Substitutions in an antibody Fv against a putative zinc ribbon protein

The chemical problem at this site is how to cover a mixed surface. The target, a putative zinc ribbon domain-containing protein from an unclassified Bacteroidota, presents irregular loops beside helices, with greasy side chains scattered among polar groups. An antibody has to bury the former while leaving the latter with hydrogen-bonding partners.

Target sequence: MEKQICQSCGITLTEENKGLNADKSQNEEYCHYCFNYGEFTEPKMTLDLQIKKLSEMAISNFNLSEDEALTMAKKTLPKLKRWQH

Starting Fv: VH: QVQLQETGGGLVQPGGSMKISCVTSGFTFSTSTMSWVRQSPGKGLEWVAEISSEEDEYTTYYAPSVKGRFTVSRDDSQNMVYLQMNNLRAEDTGIYYCAQALRRGSPLDYWGQGTTVTVSS VL: DIVLTQTPLTLPVSPGQRATISCRASQSLSILGLNFLNWYQQKPGQPPKLLVHAATSLESGVPARFSGSGSGTDFTLTIHPVEPEDFATYYCQQNLEYPWTFGGGTKLEIK

The structures are computed, and every change in binding described here comes from how a structure prediction model rates that mutant's interface, with nothing measured. Numbering is sequential along each chain. Antibody residues are marked heavy or light, and unmarked residues belong to the target.

At the start, light CDR-L1 runs along the G10 to T12 loop and reaches across to the helix carrying M57, N61 and F62. Heavy CDR-H3 meets that helix at I59 and S60, while light CDR-L3 hydrogen bonds to N61 and Y33. Each mutant is compared with the parent, the best design up to that point.

1. Heavy S106Y + light L32H makes the modelled interaction much weaker. In the parent, heavy S106 in CDR-H3 hydrogen bonds to the S60 backbone, while light L32 in CDR-L1 pairs its backbone with G10 and lies against L77. The mutant cannot be placed reliably, so its contacts are unknown. A bulky ring replacing serine and a polar ring replacing leucine are both plausible causes, and neither is kept.

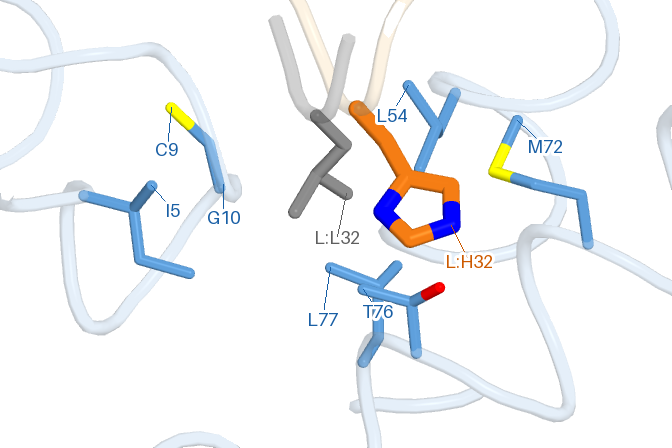
Light L32H near target G10, L54, M72, T76 and L77, with the old side chain gray, the new one orange and target residues blue. The close-ups each come from a single predicted structure, whose polar contacts are dashed; the description keeps to bonds found in a majority of the models.

2. Light S28I + light N35F is strongly disfavored by the calculation. Of these CDR-L1 residues, light S28 sits against I11 and T12 and hydrogen bonds to the T12 backbone, whereas light N35 only grazes F62. Isoleucine cannot make that side-chain bond, and phenylalanine needs more room than asparagine. With no trustworthy model of the complex, either explanation is conjecture. The starting design remains the parent.

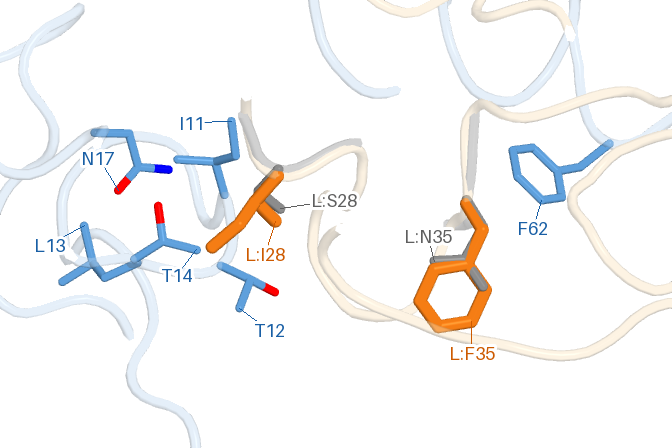
Light S28I + light N35F, laid onto the earlier design's pose, with target I11, T12, T14 and F62.

3. With heavy G105Y + light I31L, predicted binding is stronger. Heavy G105 in CDR-H3 hardly reaches the target, but the tyrosine lies across K53, E56 and M57, and its backbone hydrogen bonds to N61. In CDR-L1, light L31 keeps the isoleucine's contacts with G10 and I11 and extends to L54 and M57. Both substitutions plausibly bury more nonpolar surface around M57, though their shares cannot be separated. The gain comes despite lost hydrogen bonds from light S28 to T12 and light E97 to Y33, and despite heavy D56 now lying near the like charge of E56. This mutant becomes the parent.

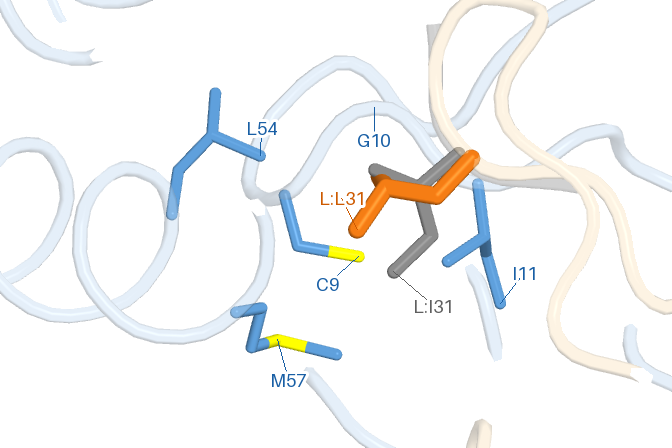
Light I31L with target G10, I11, L54 and M57.

4. Heavy S106A + light E97M ranks better. Light E97 in CDR-L3 has no steady partner in this parent, whereas methionine settles against I11 and Y33. A flexible, uncharged chain should suit that aliphatic and aromatic patch better than a carboxylate. Heavy A106 gives up the serine's hydrogen bond to the S60 backbone and makes little contact. The new packing is the more visible explanation, but neither substitution is tested alone. Both are carried forward.

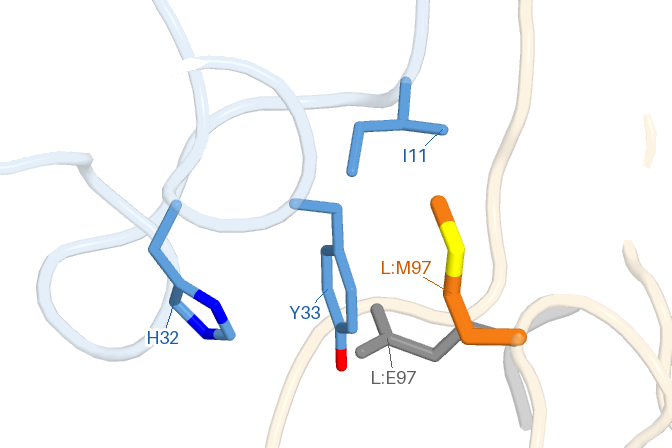
Light E97M with target I11, H32 and Y33.

5. For light L32Y + light L34R, the modelled interaction gets weaker. Light Y32 touches G10, L54 and T76, just as the leucine does in this parent. Light R34 retains the contact with F62 and adds L64, but brings a charge to hydrophobic neighbors. Nearby, the backbone hydrogen bond between light S30 and T12 disappears, suggesting that CDR-L1 shifts to accommodate the larger side chains. The parent is unchanged.

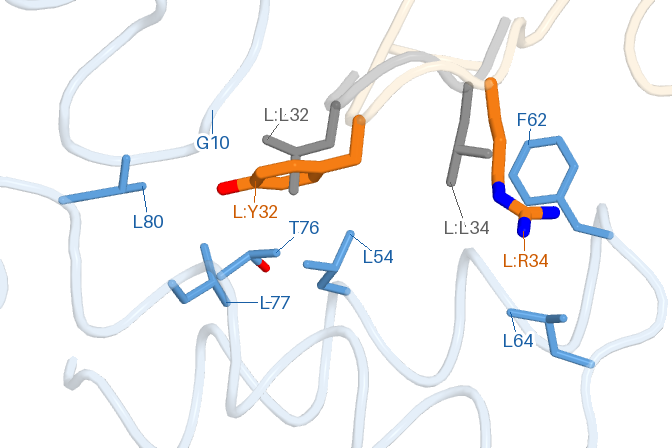
Light L32Y + light L34R with target G10, L54, F62, L64 and T76.

6. Light L31V is computed to be highly unfavorable. Leucine spans from G10 and I11 on the loop to L54 and M57 on the helix, while valine reaches only I11. Light M97 also loses its contact with I11. Since this is a single substitution between hydrophobic residues, the likely lesson is about length and shape: the side chain must extend far enough to bridge loop and helix. Leucine stays.

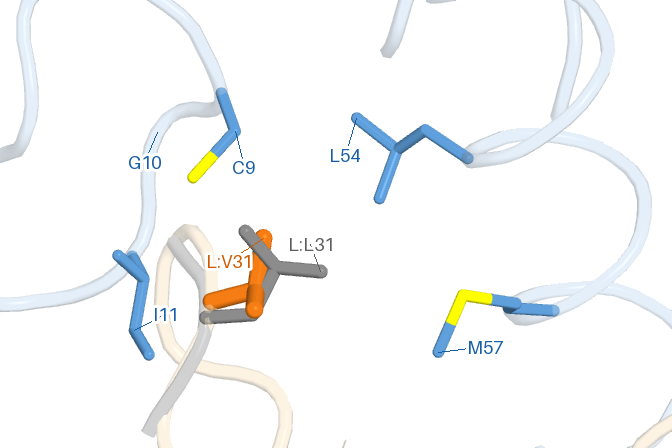
Light L31V with target G10, I11, L54 and M57.

7. Light S28R ranks worse. Arginine maintains the serine's contact with T12 but puts a positive charge close to K3. The backbone bond between light S30 and T12 is lost again, and light L31 comes away from M57. Charge repulsion and a displaced CDR-L1 could both contribute, and the serine is retained.

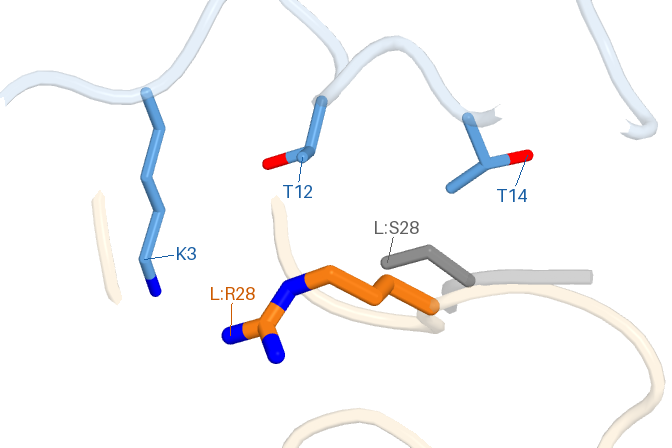
Light S28R with target K3, T12 and T14.

8. Light A55V is favored by the calculation. This CDR-L2 position has no steady contact with the target as either alanine or valine. Elsewhere, light Q27 gains a hydrogen bond to N17 and light L32 loses touch with T76. These contacts do not really explain the result, although an indirect effect on the neighboring loops is possible. Valine joins the parent.

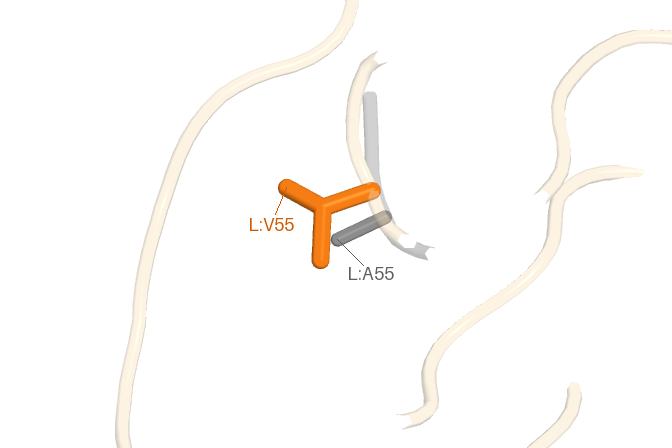
Light A55V, with no target residue close enough to be drawn.

9. Heavy R104N + light M97W weakens predicted binding. Heavy residue 104 in CDR-H3 bonds to S60 through its backbone, and asparagine preserves that. Tryptophan keeps the methionine's contacts with I11 and Y33 and adds C9, but light S28 leaves T12, and light Q27 trades its hydrogen bond to N17 for one to H32. The rigid indole may be nudging CDR-L1 aside, though the pairing leaves the cause open. Neither is adopted.

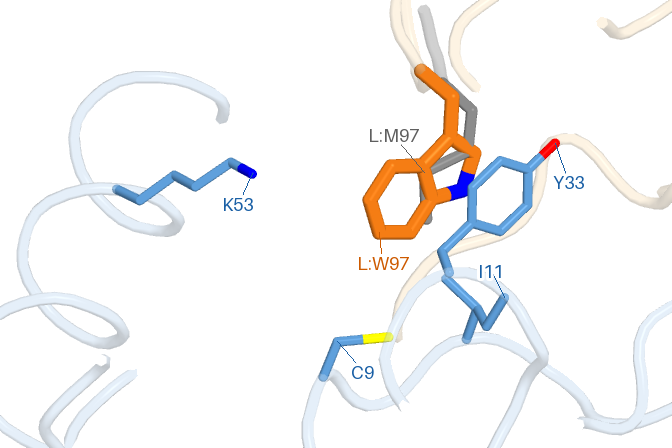
Light M97W with target C9, I11 and Y33.

10. Light L32D is computed to be unfavorable. Leucine rests against G10 and shares a backbone hydrogen bond with it. Aspartate gives up both and instead contacts M72 and T76, hydrogen bonding to the threonine. The bond between light S30 and T12 goes too. The new polar contact apparently cannot repay the loss of backbone pairing along the target loop, so leucine remains.

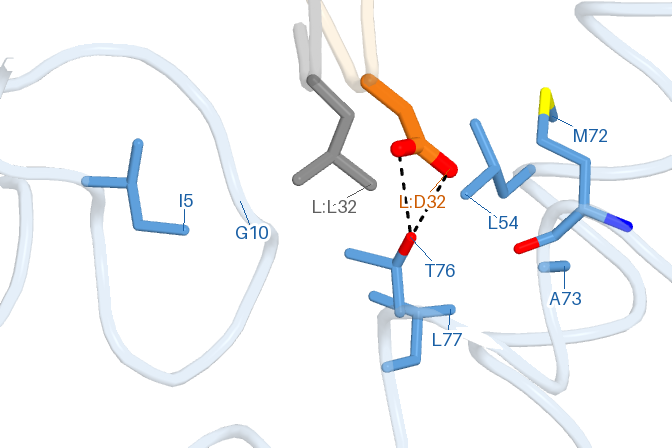
Light L32D with target G10, L54, M72, T76 and L77.

11. Under light F36W, the modelled interaction gets far weaker. Phenylalanine, at the end of CDR-L1, sits on M57, N61 and F62. Tryptophan keeps these and adds A58, yet light L31 loses M57, heavy R103 loses I59, and the backbone bond from light S30 to T12 breaks. The larger ring probably acts as a wedge, gaining local contact while disturbing the fit on both sides. The parent keeps phenylalanine.

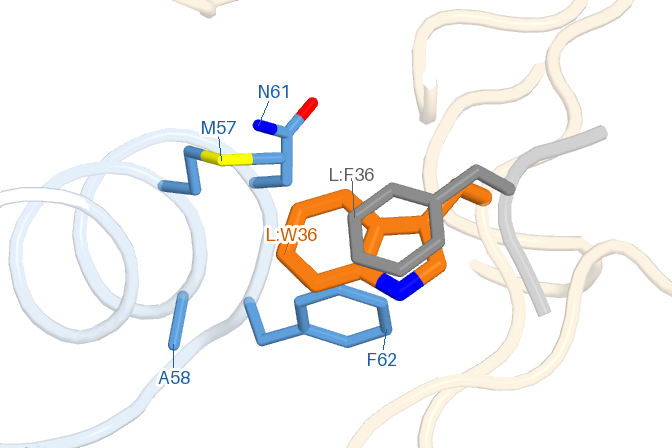
Light F36W with target M57, A58, N61 and F62.

12. Light S30Y is disfavored by the calculation. Serine's link to T12 is backbone to backbone, so in principle another residue could supply it. Tyrosine, however, only brushes I11 and T12, and light L32 also loses its hydrogen bond and packing with G10. The side chain evidently influences whether this stretch of main chain can lie along the target. The substitution is dropped.

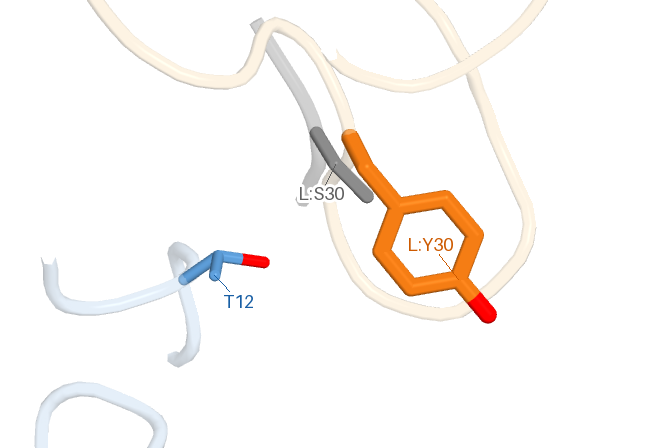
Light S30Y beside target T12.

13. Heavy R103F + heavy P107L ranks far worse. Heavy R103 lies against I59 and S60, which phenylalanine scarcely reaches, and position 107 makes little contact as either proline or leucine. Between them, the backbone bonds from heavy R104 to S60 and heavy Y105 to N61 both vanish. This suggests an altered CDR-H3 conformation, perhaps from removing the proline's constraint, though either substitution could be responsible. The parent stands.

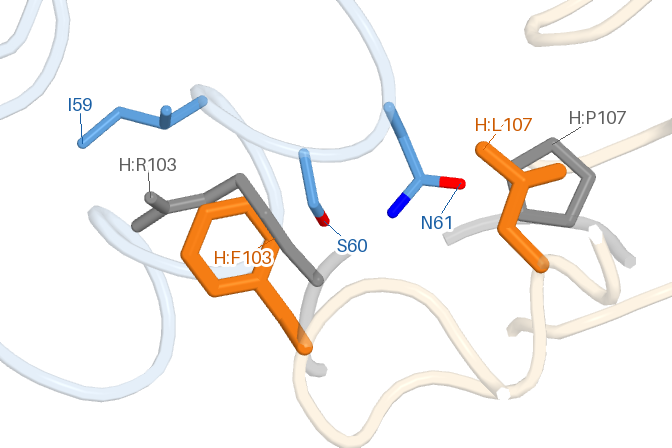
Heavy R103F + heavy P107L with target I59, S60 and N61.

14. Light N35D + light M97Q leaves predicted binding about the same. Light residue 35 stays at the fringe of F62. Glutamine at light 97 holds on to Y33 but loses I11, and light Q27 loses its bond to N17. Unless the substitutions offset each other, methionine's contact with I11 is dispensable, and a flexible, neutral chain beside Y33 may suffice. With no gain, the parent is kept.

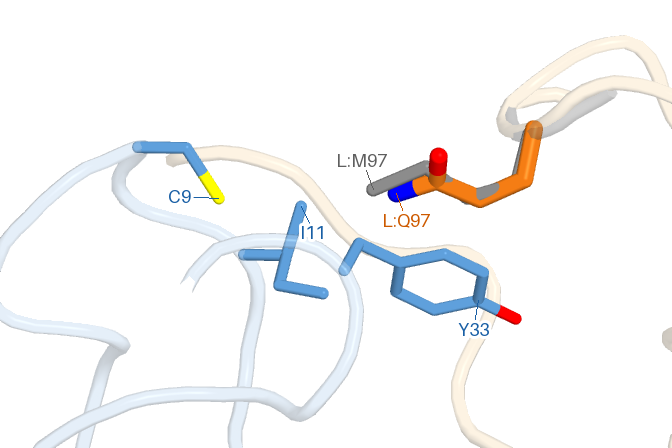
Light M97Q with target C9, I11 and Y33.

15. With light L31I + light L32H, predicted binding is much weaker. Isoleucine touches G10 and L54 but misses I11 and M57, so, like valine, this beta-branched residue covers only part of leucine's site. Histidine behaves like the earlier aspartate, leaving G10 for M72 and T76 and hydrogen bonding to T76. Both changes look costly, though their effects are not separated here. Both leucines stay.

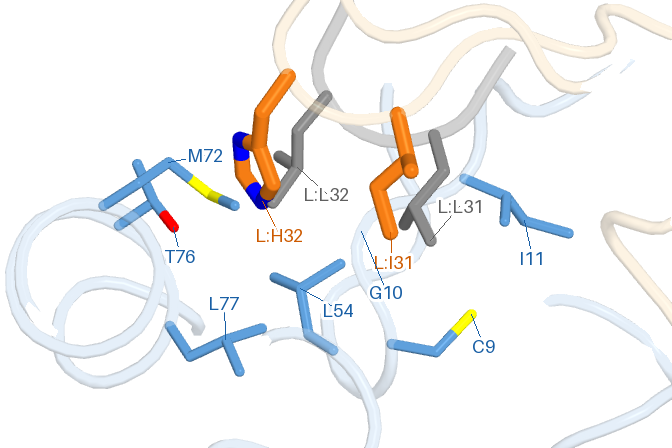
Light L31I + light L32H with target G10, I11, L54, M72 and T76.

16. Heavy R104N + light N95I ranks about level with the parent. The backbone bond from heavy 104 to S60 again survives, while isoleucine in CDR-L3 forfeits the hydrogen bond from light N95 to N61. Barring compensation, neither original side chain seems essential. This also points toward tryptophan as the liability in mutant 9, without proving it. The parent does not change.

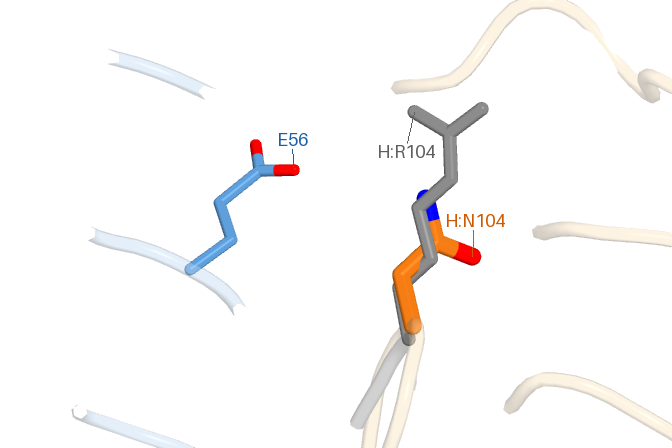
Heavy R104N near target E56.

17. Heavy D56M + heavy A106V is computed to be strongly unfavorable. Methionine in CDR-H2 removes the like-charge pairing with E56, valine adds contact with S60, and heavy R104 even forms a salt bridge with E56. However, heavy R104 loses its backbone bond to S60 and heavy R103 leaves I59. A branched residue at heavy 106 may push CDR-H3 off the helix, which would fit the tyrosine result in mutant 1, but neither is isolated. Both substitutions are discarded.

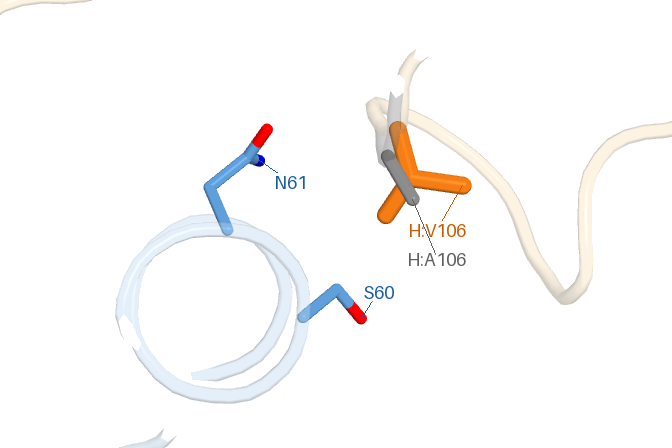
Heavy A106V with target S60 and N61.

18. Heavy Y105E + light L32N makes the modelled interaction far weaker. Glutamate retains M57 and the backbone bond to N61, but loses the tyrosine's contacts with K53 and E56 and brings a negative charge to a helix face that already carries one. Asparagine, like aspartate and histidine, moves from G10 to M72 and T76, and the bond between light S30 and T12 is lost. Either substitution could account for much of the decline, and neither is kept.

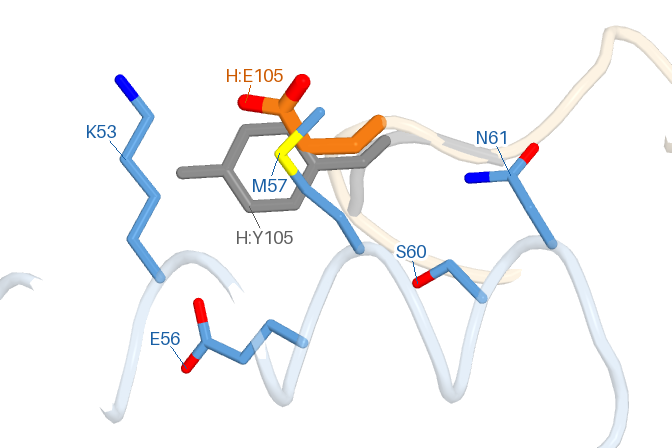
Heavy Y105E with target K53, E56, M57, S60 and N61.

The best design overall is mutant 8, which carries heavy G105Y + heavy S106A + light I31L + light A55V + light E97M. It ranks far better than the start, and its interface is predicted with confidence.

Final Fv: VH: QVQLQETGGGLVQPGGSMKISCVTSGFTFSTSTMSWVRQSPGKGLEWVAEISSEEDEYTTYYAPSVKGRFTVSRDDSQNMVYLQMNNLRAEDTGIYYCAQALRRYAPLDYWGQGTTVTVSS VL: DIVLTQTPLTLPVSPGQRATISCRASQSLSLLGLNFLNWYQQKPGQPPKLLVHAVTSLESGVPARFSGSGSGTDFTLTIHPVEPEDFATYYCQQNLMYPWTFGGGTKLEIK

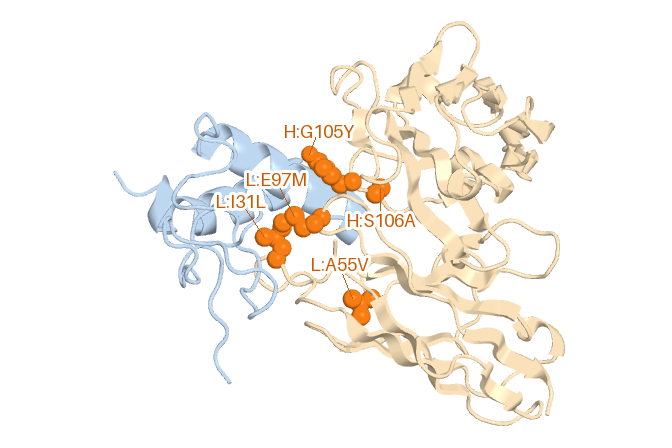
The final complex, with the target pale blue, the binder pale orange and side chains that differ from the start as orange spheres.

The predictions favor a binder that bridges the G10 to T12 loop and the K53 to F62 helix with well-fitted nonpolar side chains. The clearest preferences are leucine at light 31, reaching from I11 to L54 and M57, and phenylalanine at light 36, over M57, N61 and F62. Serine at light 30 and leucine at light 32 support backbone pairing with T12 and G10. Valine is favored over alanine at light 55, for reasons the contacts leave unclear.

On evidence from paired substitutions, the calculation also favors tyrosine at heavy 105, a small residue at heavy 106, and a flexible, neutral chain at light 97. Heavy R103 and heavy P107 are best left in place, since CDR-H3's backbone bonds to S60 and N61 appear to depend on its shape. The side chains at heavy 104 and light 95 seem more forgiving.

The predictions argue against shortening light 31, enlarging light 30 or 36, putting a positive charge near K3, and placing polar residues at light 32 that turn toward T76. On this surface, an added contact or salt bridge is not expected to help if it costs the backbone hydrogen bonds of CDR-L1 or CDR-H3.